# Reading an antibody interface with ThiS

The target is ThiS, a small bacterial sulfur carrier protein of thiamine biosynthesis, and the binder is an antibody Fv.

Target sequence: MHITINDSPLELTEDVSLFDVLTRLNHPVQGVAVAVNHTIVPKTAWQTHQLHHGDSVLIFQAIAGG

Starting design: VH: QVHLVQSGAEVKKPGASVKVSCKASGYTFTDDEMHWVRQAPGQRLEWMGWILLEEGFTRYSQKFQDRVTITRDTSASTAYMELSSLRSEDTAVYYCALTIYYNGKIAATIWGQGTMVTVSS VL: DIVMTQSPDSLAVSLGERATINCKSSQNLYYFLNGNNYLAWYQQKPGQPPKLLFYWASTRASGVPDRFSGSGSGTDFTLTISSLQAEDVAVYYCHQSGFLPYTFGGGTKVEIK

This is the structural model for those sequences.
Amino acid sequence: MHITINDSPLELTEDVSLFDVLTRLNHPVQGVAVAVNHTIVPKTAWQTHQLHHGDSVLIFQAIAGG
Amino acid sequence: QVHLVQSGAEVKKPGASVKVSCKASGYTFTDDEMHWVRQAPGQRLEWMGWILLEEGFTRYSQKFQDRVTITRDTSASTAYMELSSLRSEDTAVYYCALTIYYNGKIAATIWGQGTMVTVSS
Amino acid sequence: DIVMTQSPDSLAVSLGERATINCKSSQNLYYFLNGNNYLAWYQQKPGQPPKLLFYWASTRASGVPDRFSGSGSGTDFTLTISSLQAEDVAVYYCHQSGFLPYTFGGGTKVEIK
């Protein structure tokens, strides 16, 4: 499975959730927002949101409380 | 003002489990990290995992992933670390450590007093 | 696992003199997505939990005296105490949180000469 994260390619050997990818990268989880294919995935859905081949993941910093 | 108080020392036999508690006072659980770190006598520190206190998400050291479970009880302001299938090499002081974030930066780091766990036959 | 190698293992320094502690990581700790080096320094005194001194290599934690400084990037990092005080006698650990599992160095014991 092939995805992009902030326009950088990432190759995955199995089906994974968004949180699994963030954990593989050891990406910080505080104050972070994530979009998949231009749609925000709320933090409560990170563990259940499954990624598919060709998905575009955008990770960016969100201000606390906003 | 934020304090972490851990449960008392434990003596266990090989094969048993231990569950260490870590109660926070002066702090309401938020999107901050509670880490668990151990230190065997005379040895370096060893990271075991963390939990996001609000969401309950965990990241574990692969070394411990089959034997460790980190949880929290938001209503009791308490985090827990349970280590199963204990061996003599698990004898160590176990610490909880809270990392409080503000605007993506570390605002404070607070450590519990440590809990001695001794595994002996 | 990422190996964190500290040098020296122990260091004796006269009061008011400079103490320098080095830490090497077996992998580059620079995280390209946010530009931070995931290297921290801890101080641990006997019978006490560790105390955070620096994170992101050079960012000072709250309450850490100005005589402490953290520097370096990538794989090579340094903690410096510009003028050693009696209360600085401790074991110092570097710590990486760039890759799971997070790992600590072997420690550097700092003593008064």

The site centres on the target loop from N26 to Q30, flanked by helical residues such as F19, T23, K43 and Q47. Binder residues are marked VH or VL, and unmarked residues belong to the target. Numbering is sequential along each chain and follows no antibody convention.

All structures and effects described here are computed from models of the interface, not measured. Each mutant is built on and compared with the best design so far, called the reference.

## 1. VH D31R and VH R59S

What happens with VH D31R in CDR-H1 and VH R59S in CDR-H2?

Result: Predicted binding is much weaker. In the reference, VH D31 forms a salt bridge with K43, while VH R59 hydrogen-bonds to T23, N26 and the backbone of L22 and H27. Arginine at VH 31 could repel K43, and serine is probably too short to replace VH R59. The mutant has no reliable placement, and either substitution could be responsible.

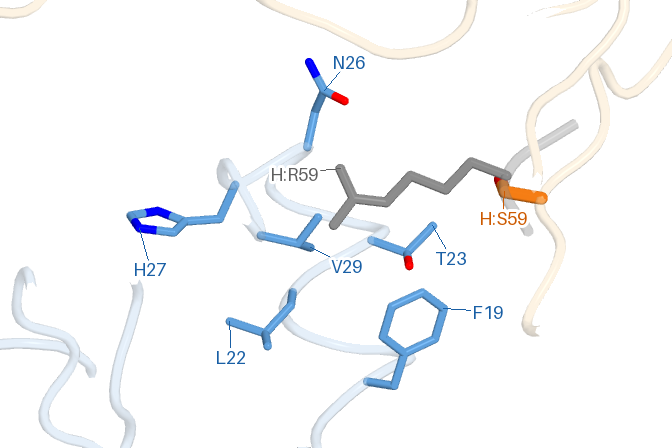
VH R59S laid onto the reference pose near L22, T23, N26 and H27, with the old side chain gray, the new one orange and target residues blue. Dashes in these pictures mark polar contacts in a single prediction; the discussion ignores those that don't recur across predictions.

## 2. VH N103Y

How does VH N103Y, in CDR-H3, affect the interface?

Result: The substitution is predicted to be neutral. The asparagine only grazes A64, and the tyrosine finds no consistent partner. A larger ring presumably offers little unless it settles against the target. The starting design remains the reference.

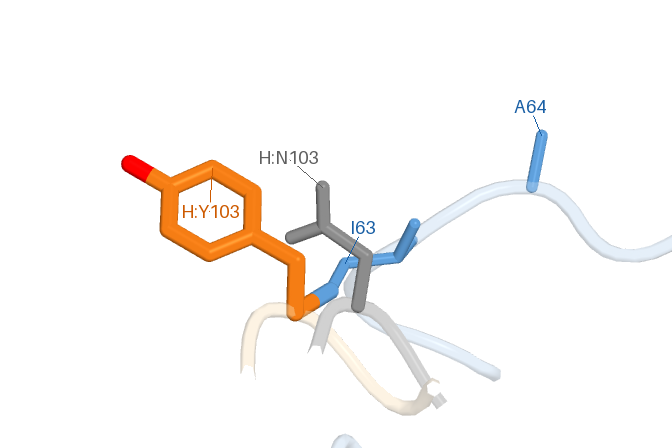
VH N103Y with target residues I63 and A64.

## 3. VH T58I and VH Y101F

What follows when VH T58I in CDR-H2 and VH Y101F in CDR-H3 each remove a hydroxyl?

Result: Predicted binding is improved, and this mutant becomes the reference. VH 58 brushes F19 before and after, and either ring at VH 101 rests against Q30. Elsewhere, VL Y31 loses its packing with P28. These contacts do not explain the gain, and neither substitution can be credited alone.

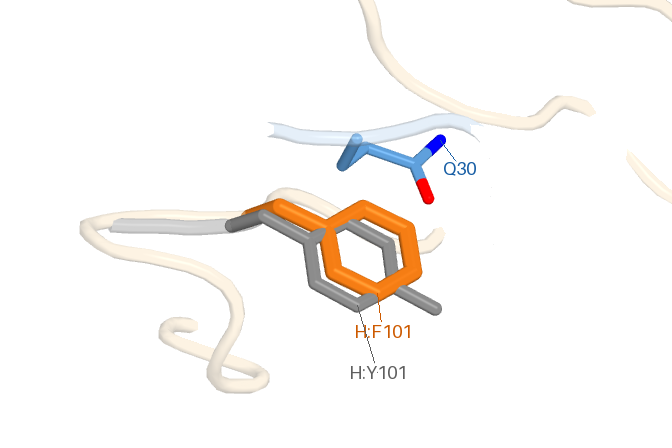
VH Y101F with target residue Q30.

## 4. VH F101Y and VL Y31S

What if VH F101Y restores that tyrosine while VL Y31S shortens a side chain in CDR-L1?

Result: The modelled interaction gets much weaker. VH 101 still lies against Q30. VL Y31, however, both hydrogen-bonds to H27 and packs against it, and serine keeps neither contact. VL L33 also loses touch with N6. The VL substitution is the likelier cause, since a short serine cannot supply a ring's reach or surface, but it is not tested alone.

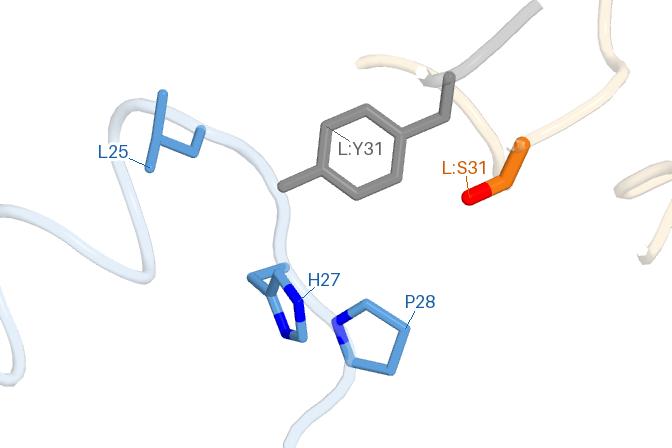
VL Y31S with target residues L25, H27 and P28.

## 5. VH N103Y

What does VH N103Y do in a reference that now carries VH I58 and VH F101?

Result: Predicted binding is essentially unchanged, so the substitution is not kept. The asparagine skims I63 and A64, whereas the tyrosine packs against I63. A ring is a reasonable partner for isoleucine, but a new contact need not bring a net gain.

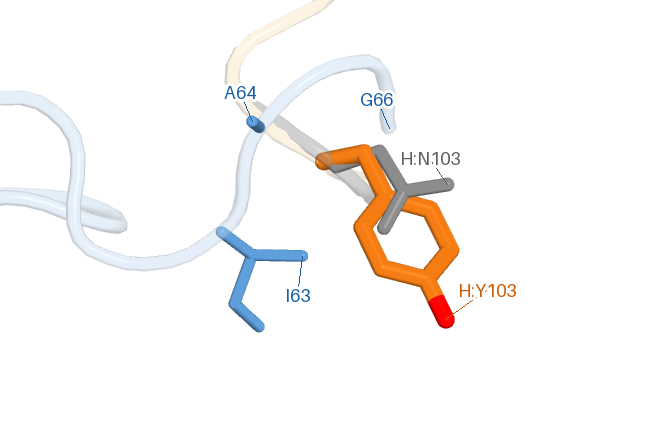
VH N103Y with target residues I63, A64 and G66.

## 6. VL N34Y

How does CDR-L1 respond to VL N34Y?

Result: The substitution is predicted to be strongly deleterious. VL N34 makes only a glancing contact with P28, yet the mutant cannot be placed on the target with confidence. That light contact does not explain so large a loss. The ring may crowd the interface or alter the shape of the loop.

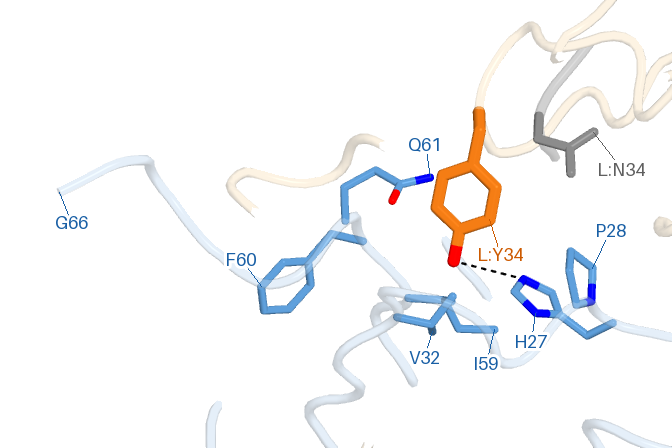
VL N34Y with target residues including H27, P28, F60 and Q61.

## 7. VH F101L and VL N36T

What is the effect of VH F101L in CDR-H3 together with VL N36T in CDR-L1?

Result: Predicted binding is reduced. Leucine still packs against Q30, but the hydrogen bond to Q30 passes from VH E33 to VH D32. VL 36 has no lasting target contact in either form. A flat ring may support the glutamine better than a branched side chain, although an indirect effect of the VL substitution remains possible.

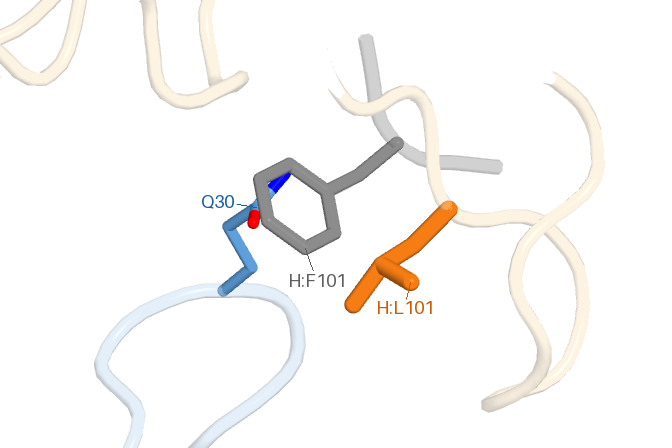
VH F101L with target residue Q30.

## 8. VH E55Y

What comes of exchanging an acid for an aromatic residue with VH E55Y in CDR-H2?

Result: The substitution is predicted to strengthen binding and is carried into the new reference. The glutamate packs against K43 without forming a salt bridge. Tyrosine keeps that packing and extends it to T44. Lysine has a long hydrocarbon stem and threonine a methyl group, so a broad ring plausibly suits this helical surface better than a charge.

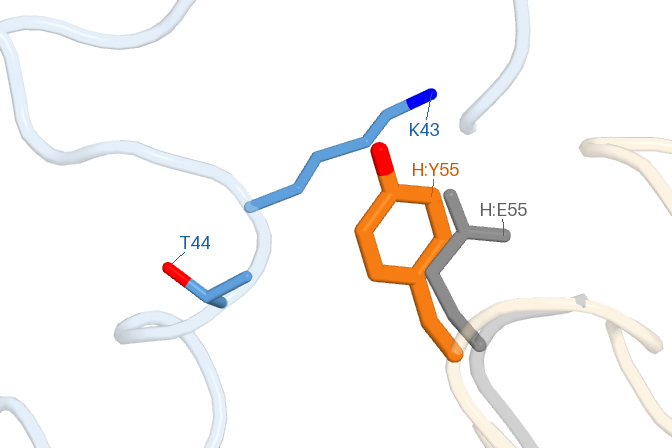
VH E55Y with target residues K43 and T44.

## 9. VH R59K and VL L100R

How does the design fare with VH R59K in CDR-H2 and VL L100R in CDR-L3?

Result: Predicted binding is far weaker. No dependable pose emerges. Lysine keeps the charge of VH R59 but lacks the flat guanidinium group that can donate hydrogen bonds in several directions. VL L100 lightly touches T23 and N26, which VH R59 also contacts, so arginine there might add crowding and repulsion. The two effects cannot be separated.

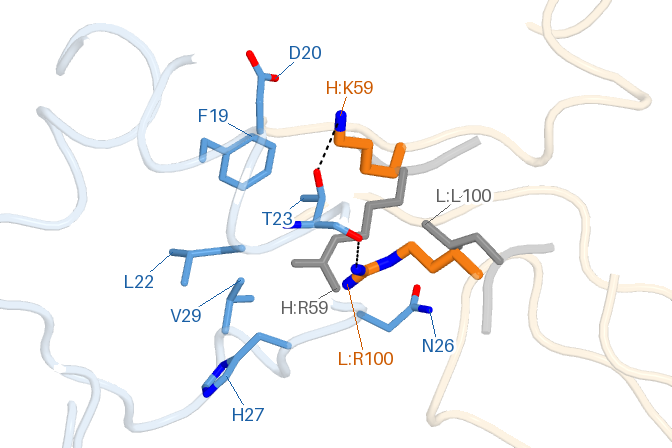
VH R59K and VL L100R with target residues including L22, T23, N26 and H27.

## 10. VH L52F and VL L33Y

What happens when VH L52F in CDR-H2 and VL L33Y in CDR-L1 turn leucines into aromatic residues?

Result: The pair is predicted to weaken binding severely. In the reference, VH L52 sits against V29 and VL L33 against N6 and H27. The mutant's position on the target is uncertain. Leucine may already fill the available space at one or both positions, leaving no room for a rigid ring.

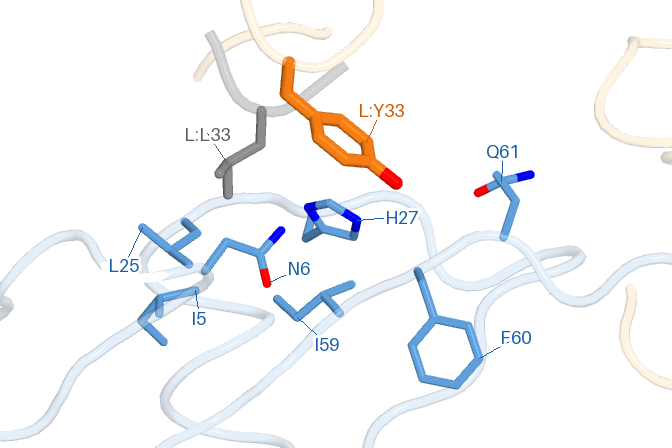
VL L33Y laid onto the reference pose, with target residues including I5, N6 and H27.

## 11. VH G56L and VL L100F

What does added bulk do with VH G56L in CDR-H2 and VL L100F in CDR-L3?

Result: The modelled interaction becomes far weaker. VH G56 just reaches Q47, VL L100 brushes T23 and N26, and the mutant has no trustworthy pose. Glycine may allow a backbone turn that leucine resists, or phenylalanine may fit poorly beside N26. Either could account for the loss.

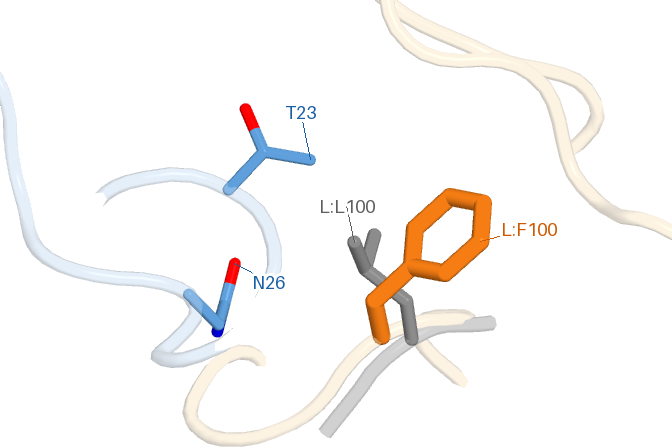
VL L100F laid onto the reference pose, with target residues T23 and N26.

## 12. VL L33N and VL S97Y

What follows from VL L33N in CDR-L1 combined with VL S97Y in CDR-L3?

Result: Predicted binding is sharply reduced. The pose shifts, and the asparagine does not keep the leucine's packing with N6 and H27. The backbone hydrogen bond from VL S97 to N26 gives way to a faint contact, and VL Y31 stops packing against H27. Backbone bonds depend on loop position, so a bulky side chain could break one indirectly, though both substitutions may contribute.

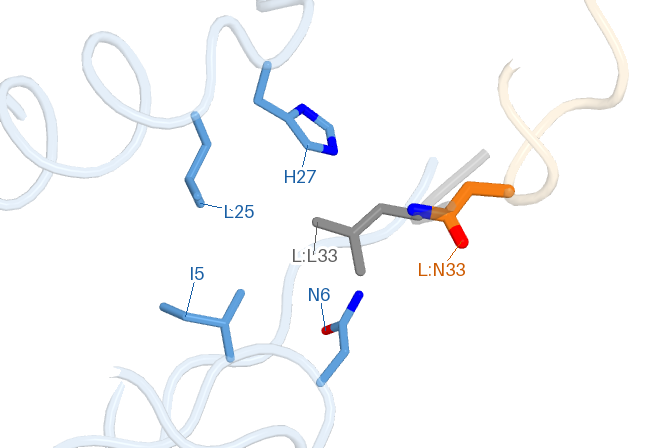
VL L33N with target residues I5, N6, L25 and H27.

## 13. VH R59L

What does VH R59L do on its own?

Result: It is predicted to be highly deleterious. The antibody adopts a different pose, with the leucine against G31 and the arginine's contacts with L22, T23, N26 and H27 gone. Leucine's side chain cannot donate hydrogen bonds. This single substitution suggests that VH R59 anchors the pose, consistent with the losses in the serine and lysine mutants.

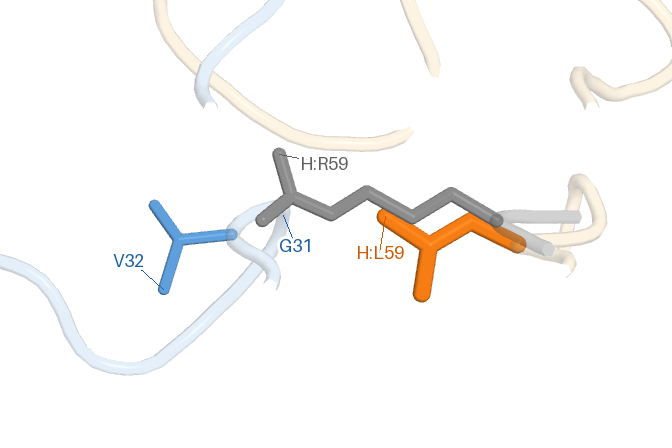
VH R59L with target residues G31 and V32, the reference binder laid onto the new pose.

## 14. VH R59Y and VH F101L

How do VH R59Y and VH F101L behave together?

Result: Predicted binding is much weaker. The model offers no convincing placement. Tyrosine has length and a hydroxyl but is unlikely to reproduce the arginine's network around N26. VH F101L, which removes the ring beside Q30, appears with a smaller loss in mutant 7, so suspicion falls mainly on VH 59.

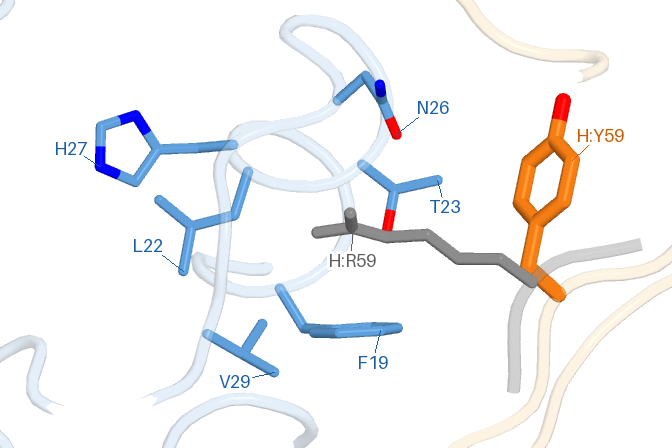
VH R59Y laid onto the reference pose, with target residues including L22, T23, N26 and H27.

## 15. VL L100Q

What is the effect of a polar side chain of similar size, VL L100Q?

Result: The substitution is predicted to weaken binding greatly. The mutant has no well-defined pose, although the leucine's contact with T23 and N26 is light. Contacts alone do not explain this. Together with the arginine and phenylalanine mutants, each carrying another substitution, it suggests that both leucine's shape and its nonpolar character matter here.

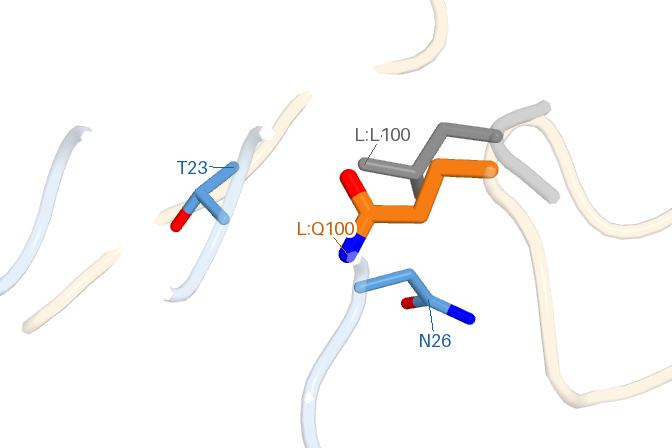
VL L100Q laid onto the reference pose, with target residues T23 and N26.

## 16. VH N103Y and VH G104D

What happens when VH N103Y is joined by VH G104D in CDR-H3?

Result: The pair is predicted to be beneficial, and the mutant becomes the reference. Neither original residue contacts the target consistently. Now VH Y103 packs against I63 and VH D104 against Q61, widening the interface. VH N103Y alone is neutral in earlier references, so the aspartate may supply the gain or help position the ring. VH G104D is not tested alone, which leaves the credit with the pair.

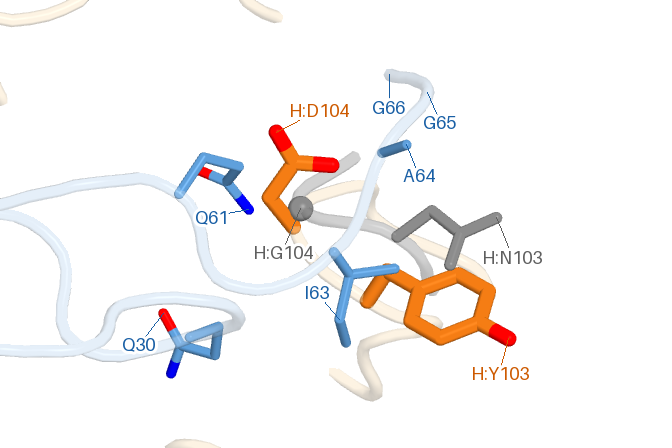
VH N103Y and VH G104D with target residues including Q30, Q61, I63 and A64.

## 17. VH Y55W and VH I58W

How does CDR-H2 respond to VH Y55W and VH I58W?

Result: The modelled interaction gets weaker, and the reference stands. VH W55 packs against K43 and T44 as the tyrosine does, and VH W58 still only grazes F19. The extra bulk finds no new partners, but the contacts do not reveal why it costs anything or which substitution is responsible.

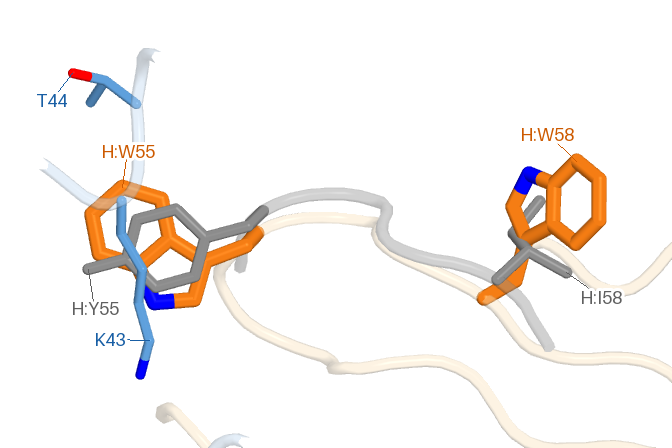
VH Y55W and VH I58W with target residues K43 and T44.

## The best design

Mutant 16 is the best overall, with a confidently modelled interface and much stronger predicted binding than the starting design. It carries VH E55Y, T58I, Y101F, N103Y and G104D, and VL is unchanged.

Final design: VH: QVHLVQSGAEVKKPGASVKVSCKASGYTFTDDEMHWVRQAPGQRLEWMGWILLEYGFIRYSQKFQDRVTITRDTSASTAYMELSSLRSEDTAVYYCALTIFYYDKIAATIWGQGTMVTVSS VL: DIVMTQSPDSLAVSLGERATINCKSSQNLYYFLNGNNYLAWYQQKPGQPPKLLFYWASTRASGVPDRFSGSGSGTDFTLTISSLQAEDVAVYYCHQSGFLPYTFGGGTKVEIK

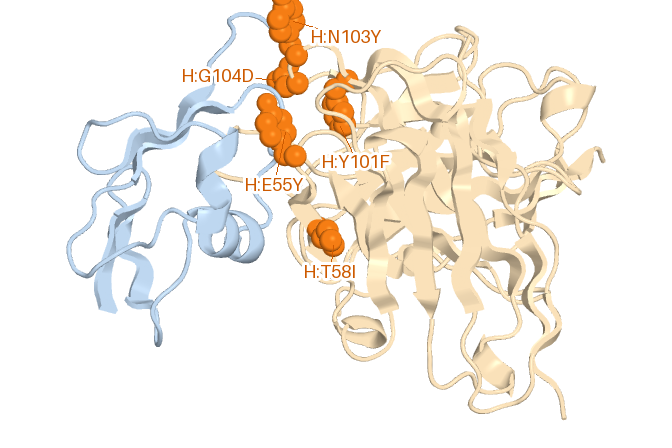
The whole final complex, with the target pale blue, the binder pale orange and side chains that differ from the start as orange spheres.

## What this target wants from a binder

The predictions favor a polar core around N26. Arginine at VH 59 bonds to T23, N26 and the neighbouring backbone, while the backbones of VL S97 and VL G98, along with VL Y102, also hydrogen-bond to N26. Leucine is preferred beside them at VL 100.

Along the rest of that target loop, the favored design keeps VL Y31 and VL L33 against H27, VH W50 and VH L52 against V29, and VH E33 and an aromatic VH F101 against Q30. On the helical side, VH D31 pairs with K43, VH F57 packs against F19, K43, W46 and Q47, and tyrosine at VH 55 covers K43 and T44. VH Y103 and VH D104 together extend the interface to I63 and Q61.

The predictions most clearly disfavor replacing VH R59 or VL L100, or putting tyrosine at VL 34. Paired substitutions also caution against reversing the charge at VH 31, shortening VL Y31, changing VL L33, or enlarging VH 52, VH 56 or VL 97. Tryptophans at VH 55 and VH 58 are disfavored as a pair. A position that seems hardly to touch the target should not be assumed free to change.